The target is the tRNA threonylcarbamoyladenosine biosynthesis protein TsaE from Marinococcus, or possibly one domain of it.

Target sequence: MTEWVIDTSSPGETAAWGELLGRQAETDEKIWLLGSLGAGKTHFAKGFARGLGVTAMVNSPSFTIVKEYEGRLPLFHIDLYRLSEEEAEEIGIEEYFEAGGVSLLEWPIRLEQWPEDRLEVEIQYTGETSRQLTLKAVGERWKEKMKELQNDENARN

Starting minibinder sequence: SERDRYVKIGEEFLDWYYKKYKEKGEPKNYEELKEFFLKFLKEMGYNNLTEEDIKKILPILEEELGL

The predicted pose of the binder on its target:
């Protein structure tokens, strides 16, 4: 099972899914956030940071490229929107991927090569307050983790 | 779609803001976001946007920036 589709009905619910993943985050996890402007990526990221125990105010890194926070693990919130592939390579953002923290990457299309072990979270607008989250596990680590998450959610029902 | 149009305008605003105010940094809050967005509309000649359009675009930007 490599893909999980989740409907949310509010920004708070979207953030709650982020929070679940942040509480269970492990070193060197890489999470790709996909979605159009205003789709909910920052709501998800705020939830994730909260789940990781970050107490600082979390904003989009659109203008700063990388924002680093301290929680249970270091959080690297990265936005490549304004960079070319060459520029992203030059600043060495791949160094964050194995720096002992967790990477949240927005606009990953700018990377020429994507790491083999990642979670892709696509957020699609479906209404004013509603979204559809598509979680896609890439690599064995994430495939096992997502299976466990799905089993836990099913056991609750 | 109307949302697609609003998203495109929002993207143009962010590009404009970054080019002009990179060293200032992102807008601090919704009020500052609105002030710069209105300035953007005036400079770029968006004469056909209604108040209703603006009320729909600003939340998209607010959500993207995390304000």
């Amino acid at each position: 099972m490599t893909e999980w589709v989740i409907d949310t009905s509010s920004p708070g619910e979207t953030a709650a899914w982020g929070e679940l993943l942040g509480r269970q985050a492990e070193t060197d996890e890489k999470i790709w956030l996909l979605g159009s402007l205003g789709a909910g990526k920052t709501h998800f990221a705020k939830g994730f940071a909260r789940g990781l125990g970050v107490t600082a105010m979390v904003n989009s890194p659109s203008f700063t490229i990388v924002k680093e926070y301290e929680g249970r693990l270091p959080l690297f919130h990265i936005d490549l929107y304004r960079l070319s592939e060459e520029e992203a390579e030059e600043i060495g953002i791949e160094e964050y991927f194995e720096a002992g923290g967790v990477s949240l990457l927005e606009w990953p299309i700018r990377l020429e090569q994507w790491p083999e072990d990642r979670l892709e979270v696509e957020i699609q607008y479906t209404g004013e307050t509603s979204r559809q989250l598509t979680l896609k596990a890439v690599g064995e680590r994430w495939k096992e983790k997502m299976k466990e998450l799905q089993n836990d959610e099913n056991a609750r029902n | 779609s109307e949302r697609d149009r609003y998203v495109k305008i929002g993207e143009e605003f962010l590009d404009w803001y970054y080019k002009k105010y990179k060293e200032k940094g992102e807008p601090k809050n919704y009020e500052e976001l609105k002030e710069f967005f209105l300035k953007f509309l005036k400079e770029m000649g968006y004469n056909n946007l209604t108040e209703e359009d603006i009320k729909k675009i600003l939340p998209i930007l607010e959500e993207e920036l995390g304000l």

All structures and effects on binding described here are computed by a model rather than measured.

## Candidate 1: Y18L

The mutation Y18L, in the binder's first helix, leaves predicted binding about the same as that of the starting design, which serves as the baseline. Like tyrosine, leucine lies against target F63 and R82, and it also reaches target Y81. Nearby, binder D15 trades its salt bridge with R82 for a hydrogen bond to Y81, so gains and losses may cancel.

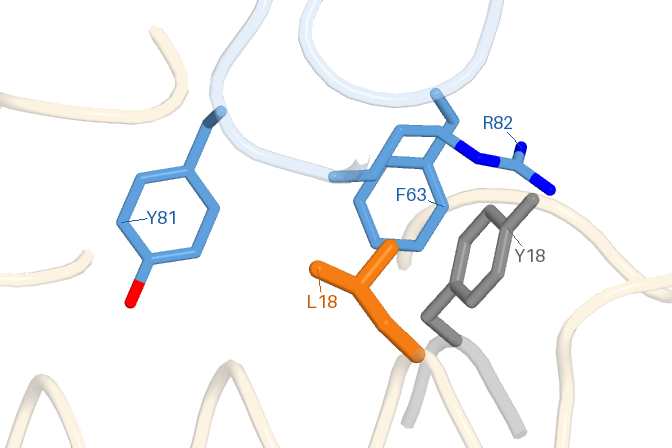
Y18L is shown with the old side chain in gray, the new one in orange, and target F63, Y81 and R82 in blue. Here and below, any dashes link polar atoms that lie close in one sampled model; only those that persist from model to model count as bonds in the text.

## Candidate 2: E63D

Predicted binding is essentially unchanged by E63D in the third helix. Glutamate rests against target G38, G40 and H43, whereas the shorter aspartate gives up that packing and hydrogen bonds to H43. The exchange appears even, and the baseline stays.

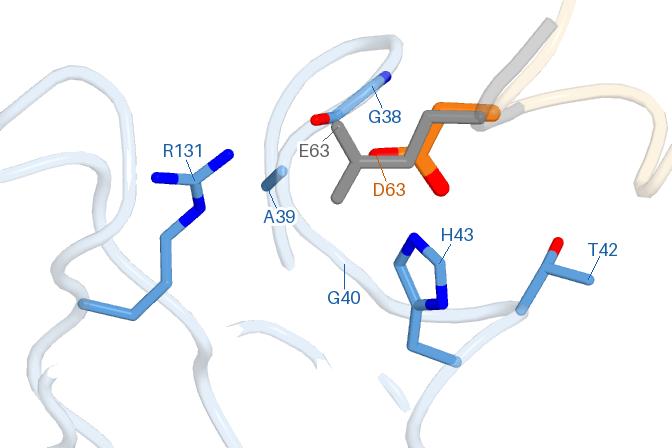
E63D is shown beside target G38, G40, T42 and H43.

## Candidate 3: Y18I

Y18I also makes little difference to predicted binding and is not kept. Isoleucine retains the tyrosine's contacts with target F63 and R82 and adds Y81, as leucine does. Since both aliphatic residues can stand in for tyrosine, this first-helix position seems to need neither an aromatic ring nor a hydroxyl.

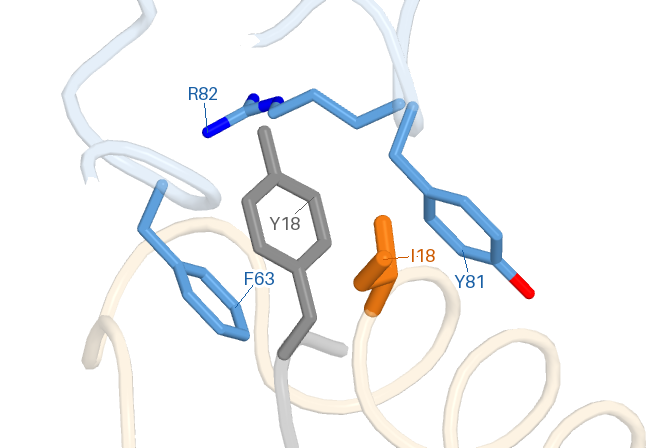
Y18I appears with target F63, Y81 and R82.

## Candidate 4: L67E

With L67E at the binder's C-terminus, predicted binding is weaker, and the mutation is discarded. Leucine only grazes target K46, and glutamate only grazes target N59, so local contacts explain little. Farther away, binder D15 and E26 lose their salt bridges to target R82 and K67, which may outweigh new contacts with target S62 and Y81.

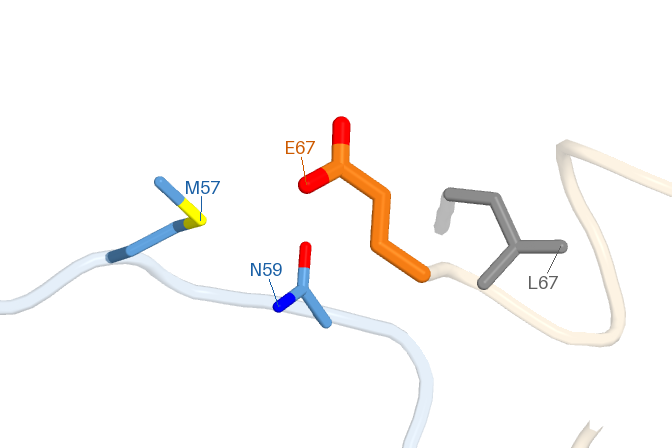
L67E is shown near target M57 and N59, with the old binder superimposed on the new pose.

## Candidate 5: D4E+K8S+L41I

The combination D4E+K8S+L41I leaves predicted binding level with the baseline and is not adopted. Binder positions 4 and 8 lie in the first helix and position 41 in the second, and none has a lasting contact with the target before or after mutation.

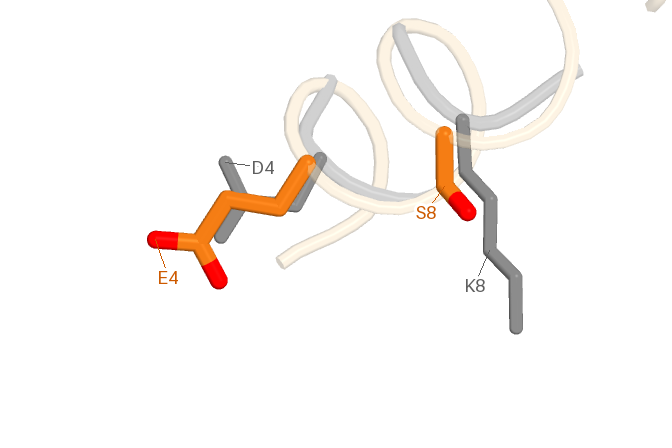
D4E and K8S are shown with no target residue close enough to draw.

## Candidate 6: R3E

Reversing a charge in the first helix with R3E makes predicted binding weaker. Arginine hydrogen bonds to the backbone of target G38 and lies against target Y125, and glutamate does neither. Although the mutation removes a positive charge near target R131, the lost contacts apparently matter more, and the binder keeps R3.

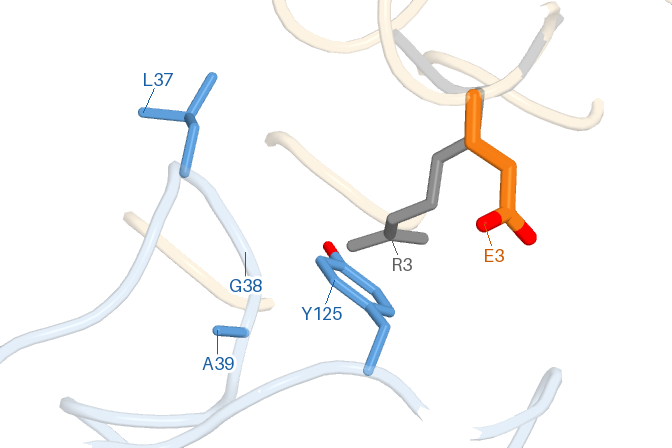
R3E is drawn with target L37, G38, A39 and Y125.

## Candidate 7: E63A

E63A has no appreciable effect on predicted binding, so the baseline stands. Glutamate's packing against target G38, G40 and H43 gives way to glancing contacts with G38, T42 and H43. Together with E63D, this suggests that neither length nor charge contributes much here, although the residue sits at the interface.

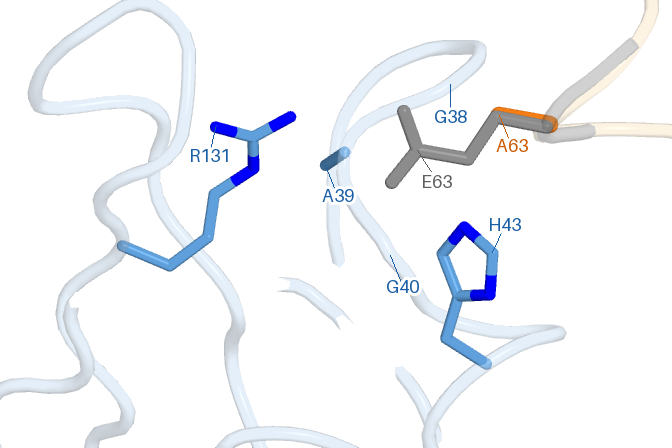
E63A appears alongside target G38, G40 and H43.

## Candidate 8: R3W

Predicted binding is weaker with R3W, which is set aside. Tryptophan preserves the packing against target Y125 but loses the hydrogen bond to the target G38 backbone. Both replacements of binder R3 lack this bond, which suggests that arginine's long reach and hydrogen-bond donors supply something that packing alone cannot.

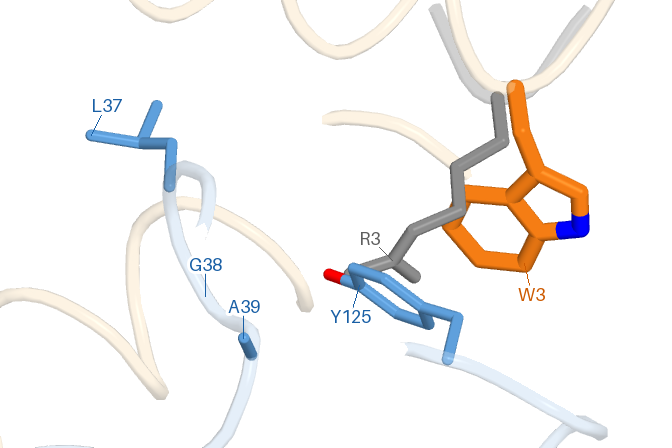
R3W is shown near target L37, G38, A39 and Y125.

## Candidate 9: V7E+N48E+E63D

V7E+N48E+E63D yields about the same predicted binding and is not carried forward. In the first helix, E7 replaces valine's faint contact with target L37 by a hydrogen bond to target S36. Binder loop position 48 has no stable contact either way, and D63 only brushes the surface on which glutamate rests. An added hydrogen bond need not bring a net gain, perhaps because polar groups must shed water to form it.

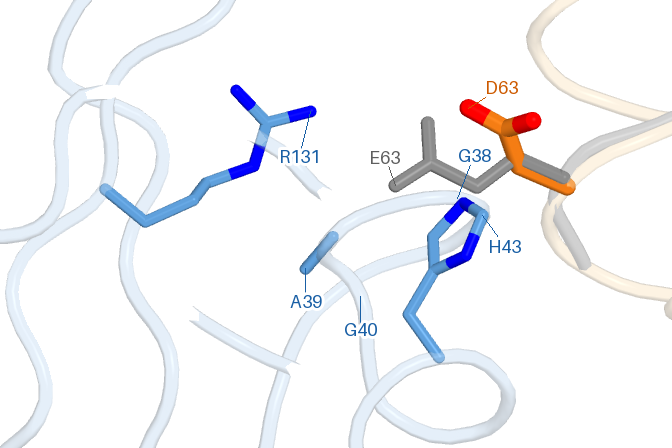
The E63D mutation of this candidate is drawn with target G38, G40 and H43.

## Candidate 10: G66H

G66H, in the binder's C-terminal loop, gives weaker predicted binding, so glycine stays. Glycine hydrogen bonds through its backbone to target K46, while histidine bonds to K46 and also packs against it and target T42 and N59. However, the salt bridges of binder D15 and E26 disappear, as with L67E. The larger residue may gain local contacts at the cost of disturbing the wider interface.

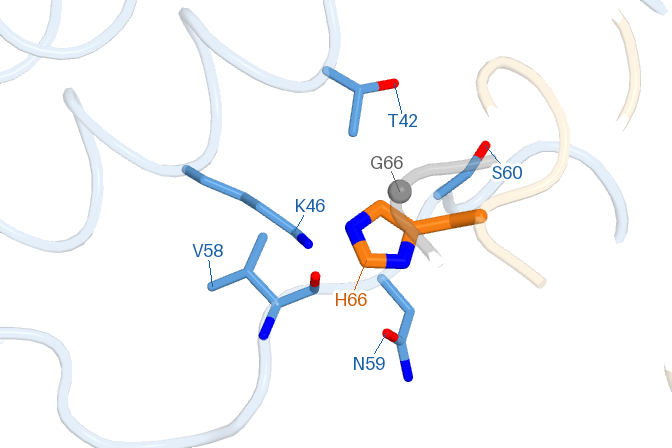
G66H is shown among target T42, K46, N59 and S60.

## Candidate 11: E2R

Predicted binding holds steady with E2R, at the start of the first helix, and the baseline is retained. Neither side chain engages the target, which probably explains why a charge reversal is tolerated here but not at neighbouring binder R3.

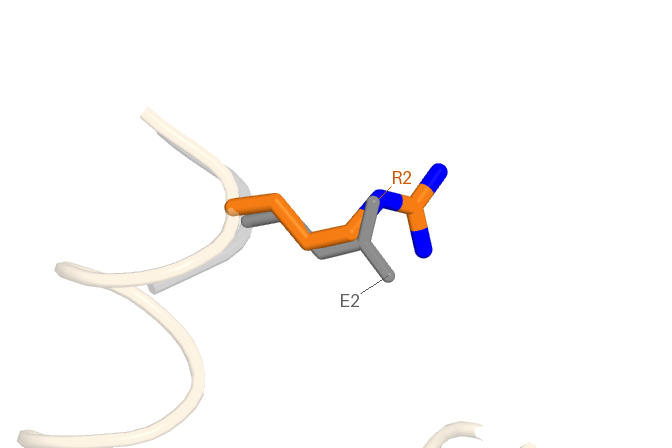
E2R is shown without target residues, as none lies close enough.

## Candidate 12: L14R+E62Q+E63D

With L14R+E62Q+E63D, predicted binding is stronger, and all three mutations enter the baseline. In the first helix, leucine packs against target L37, whereas arginine forms a salt bridge with target D79, hydrogen bonds to S62 and lies against Y81. In the third helix, position 62 remains out of steady contact, and D63 keeps only the packing on target H43. Because E63D alone is neutral, arginine's pairing with polar target residues is a plausible explanation, although L14R is not tested by itself.

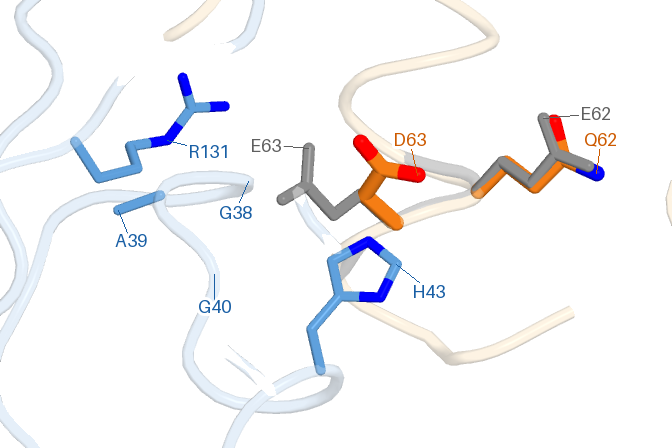
E63D and E62Q are drawn with target G38, G40, H43 and R131.

## Candidate 13: E11Y

E11Y, in the first helix, makes predicted binding stronger and joins the baseline. Glutamate simply rests on target L37. Tyrosine keeps that contact, hydrogen bonds to the L37 backbone and extends to target Y81 and W107, while binder R14 loses its contact with Y81. A ring bearing a hydroxyl probably suits this largely hydrophobic patch better than a carboxylate does.

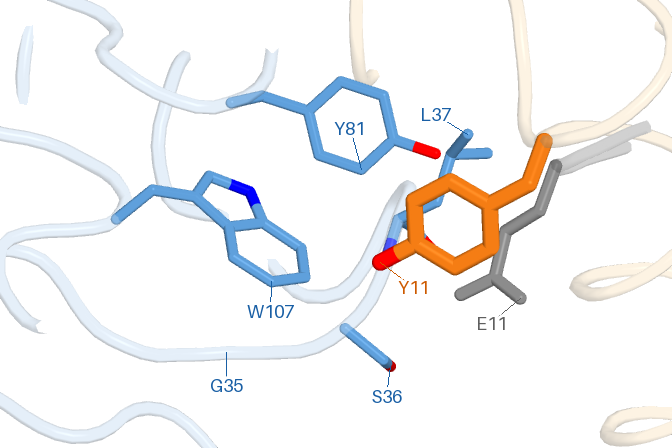
E11Y appears with target S36, L37, Y81 and W107.

## Candidate 14: M44N

The second-helix mutation M44N leaves predicted binding much as it is and is not retained. Neither methionine nor asparagine makes a persistent contact with the target, consistent with the lack of effect.

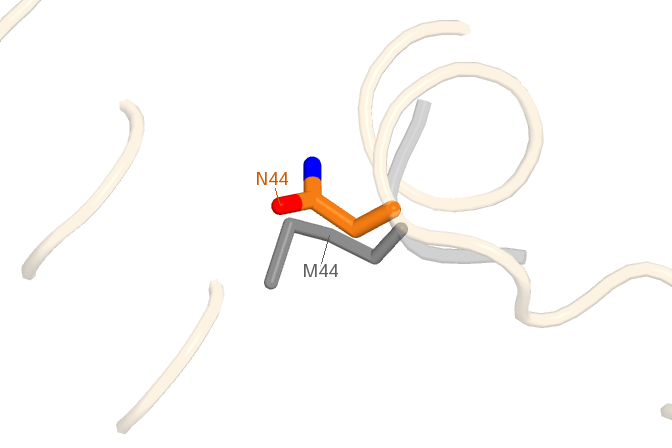
M44N is shown with no target residue within drawing distance.

## Candidate 15: R14M+Y18Q+L65H

Predicted binding is far weaker for R14M+Y18Q+L65H, and the baseline stands. Methionine keeps arginine's contact with target L37 but loses the hydrogen bond to target S62, while Q18 still lies against target F63 and R82. In the third helix, H65 loses leucine's backbone hydrogen bond with target S60 and most of its contact with F63. The salt bridge from binder E26 to target K67 also breaks. These losses probably accumulate, and no single mutation can be assigned the effect.

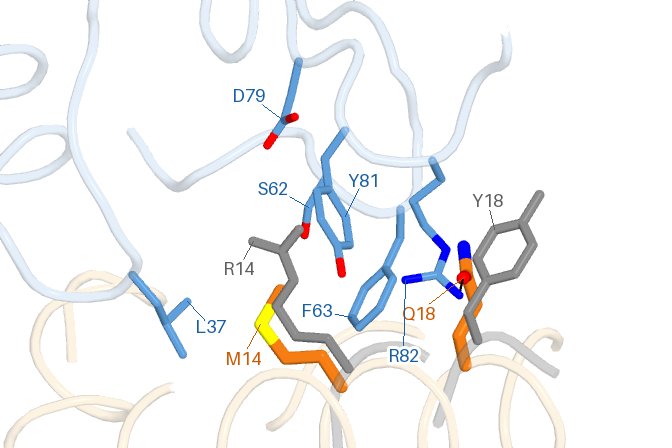
R14M and Y18Q are shown with target L37, S62, F63 and R82.

## Candidate 16: E64S

The single mutation E64S, in the third helix, makes predicted binding much weaker and is rejected. Glutamate forms a salt bridge with target K41 and a hydrogen bond to the target G38 backbone. Serine loses both, though it retains contacts with target L37 and T42. A carboxylate thus appears valuable here despite the nearby negative charges of target D79 and E106.

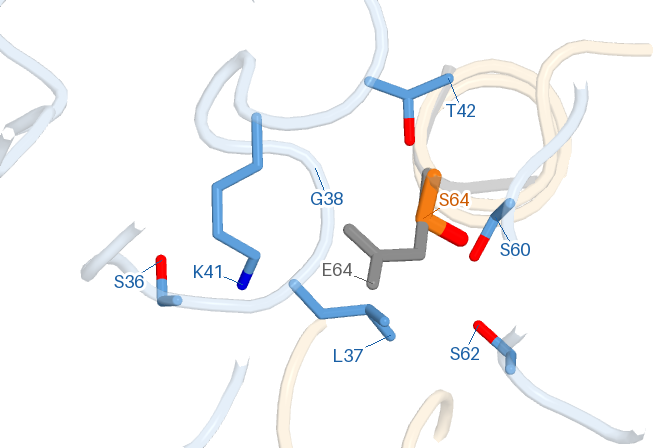
E64S is drawn among target L37, G38, K41, T42 and S60.

## Candidate 17: E64Y

Predicted binding is also far weaker with E64Y, so glutamate remains. Tyrosine packs against target L37 and S62 and hydrogen bonds to S62 and D79, but lacks glutamate's links to target K41 and G38. A small and a large neutral residue therefore share the same deficit, which points to the placement of a negative charge, more than size, as the likely requirement.

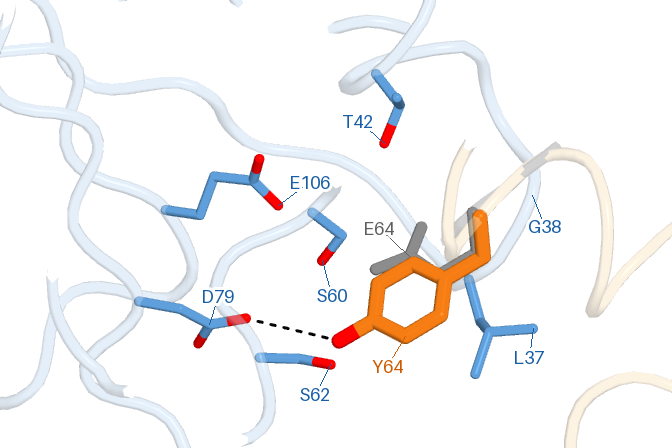
E64Y appears with target L37, G38, S62 and D79.

## Candidate 18: K22I

K22I, late in the first helix, gives stronger predicted binding and is added to the baseline. Lysine has no stable target contact, whereas isoleucine settles against target F63. Binder R14 also gains contact with F63 and a salt bridge to target D79, a pairing that comes and goes between models, and binder D15 packs against target Y81. Fuller hydrophobic cover of the F63 ring plausibly underlies the gain.

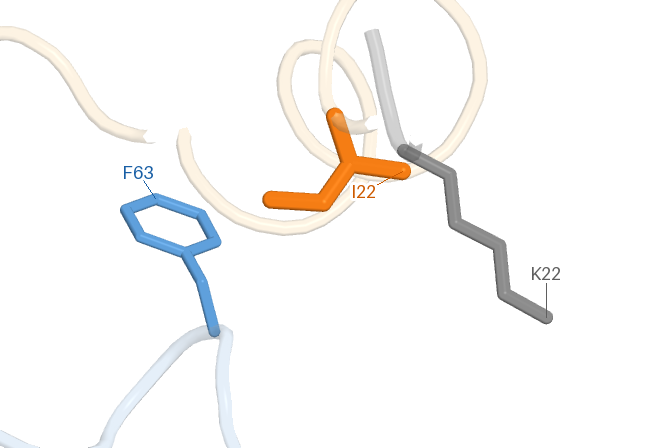
K22I is shown next to target F63.

## Candidate 19: Y11E+R14L+D15K

Y11E+R14L+D15K, all in the first helix, results in far weaker predicted binding and is discarded. Reverting position 11 removes the hydrogen bond to target L37 and most of the packing there, and reverting position 14 removes the polar links to target S62 and D79. Lysine at position 15 loses aspartate's contacts with target Y81 and R82, and may be repelled by the latter. The individual contributions cannot be separated, although the result agrees with the benefit of E11Y alone.

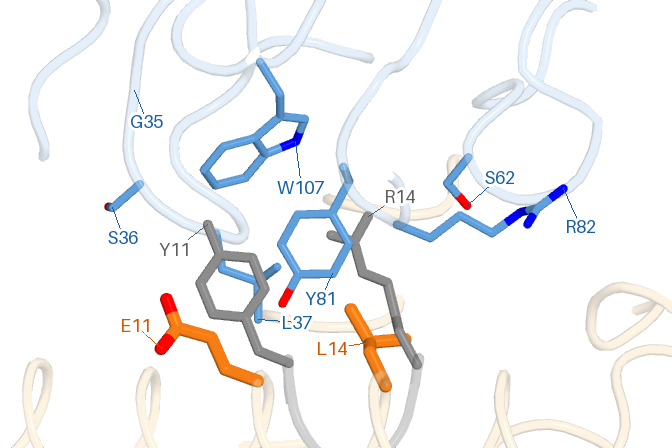
R14L and Y11E are drawn with target L37, S62, Y81, R82 and W107.

## The resulting design and the target's preferences

The best design is candidate 18, which carries E11Y+L14R+K22I+E62Q+E63D. Its predicted binding is far stronger than that of the starting design, and its interface is modelled with confidence.

Final sequence: SERDRYVKIGYEFRDWYYKKYIEKGEPKNYEELKEFFLKFLKEMGYNNLTEEDIKKILPILQDELGL

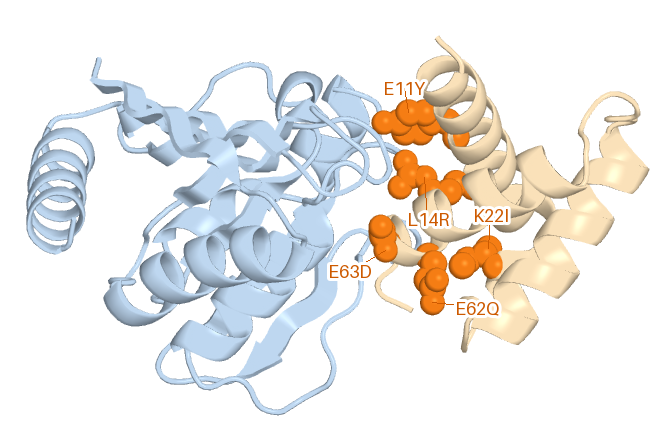
The final complex is shown with the target in pale blue, the binder in pale orange, and side chains that differ from the start as orange spheres.

The predictions favor an interface carried by the binder's first and third helices. They call for glutamate at position 64, paired with target K41 and the G38 backbone, and arginine at position 3, reaching target G38 and Y125. Tyrosine at position 11 suits the target patch of L37, Y81 and W107, while hydrophobic isoleucine at position 22 joins binder Y17, Y18, P27 and L65 around target F63. With less certainty, since the evidence comes from combined mutations, they favor arginine at position 14 facing target S62 and D79, and aspartate at position 15 facing target Y81 and R82.

Binder position 18 tolerates leucine or isoleucine, position 63 accepts shorter side chains, and the mutations confined to sites away from the interface change little. The predictions argue against neutral residues at position 64, against replacing binder R3, and against histidine at position 66 or glutamate at position 67, both of which coincide with the loss of distant salt bridges. Overall, they favor adding complementary packing while leaving the established charge pairs and hydrogen bonds to the target backbone intact.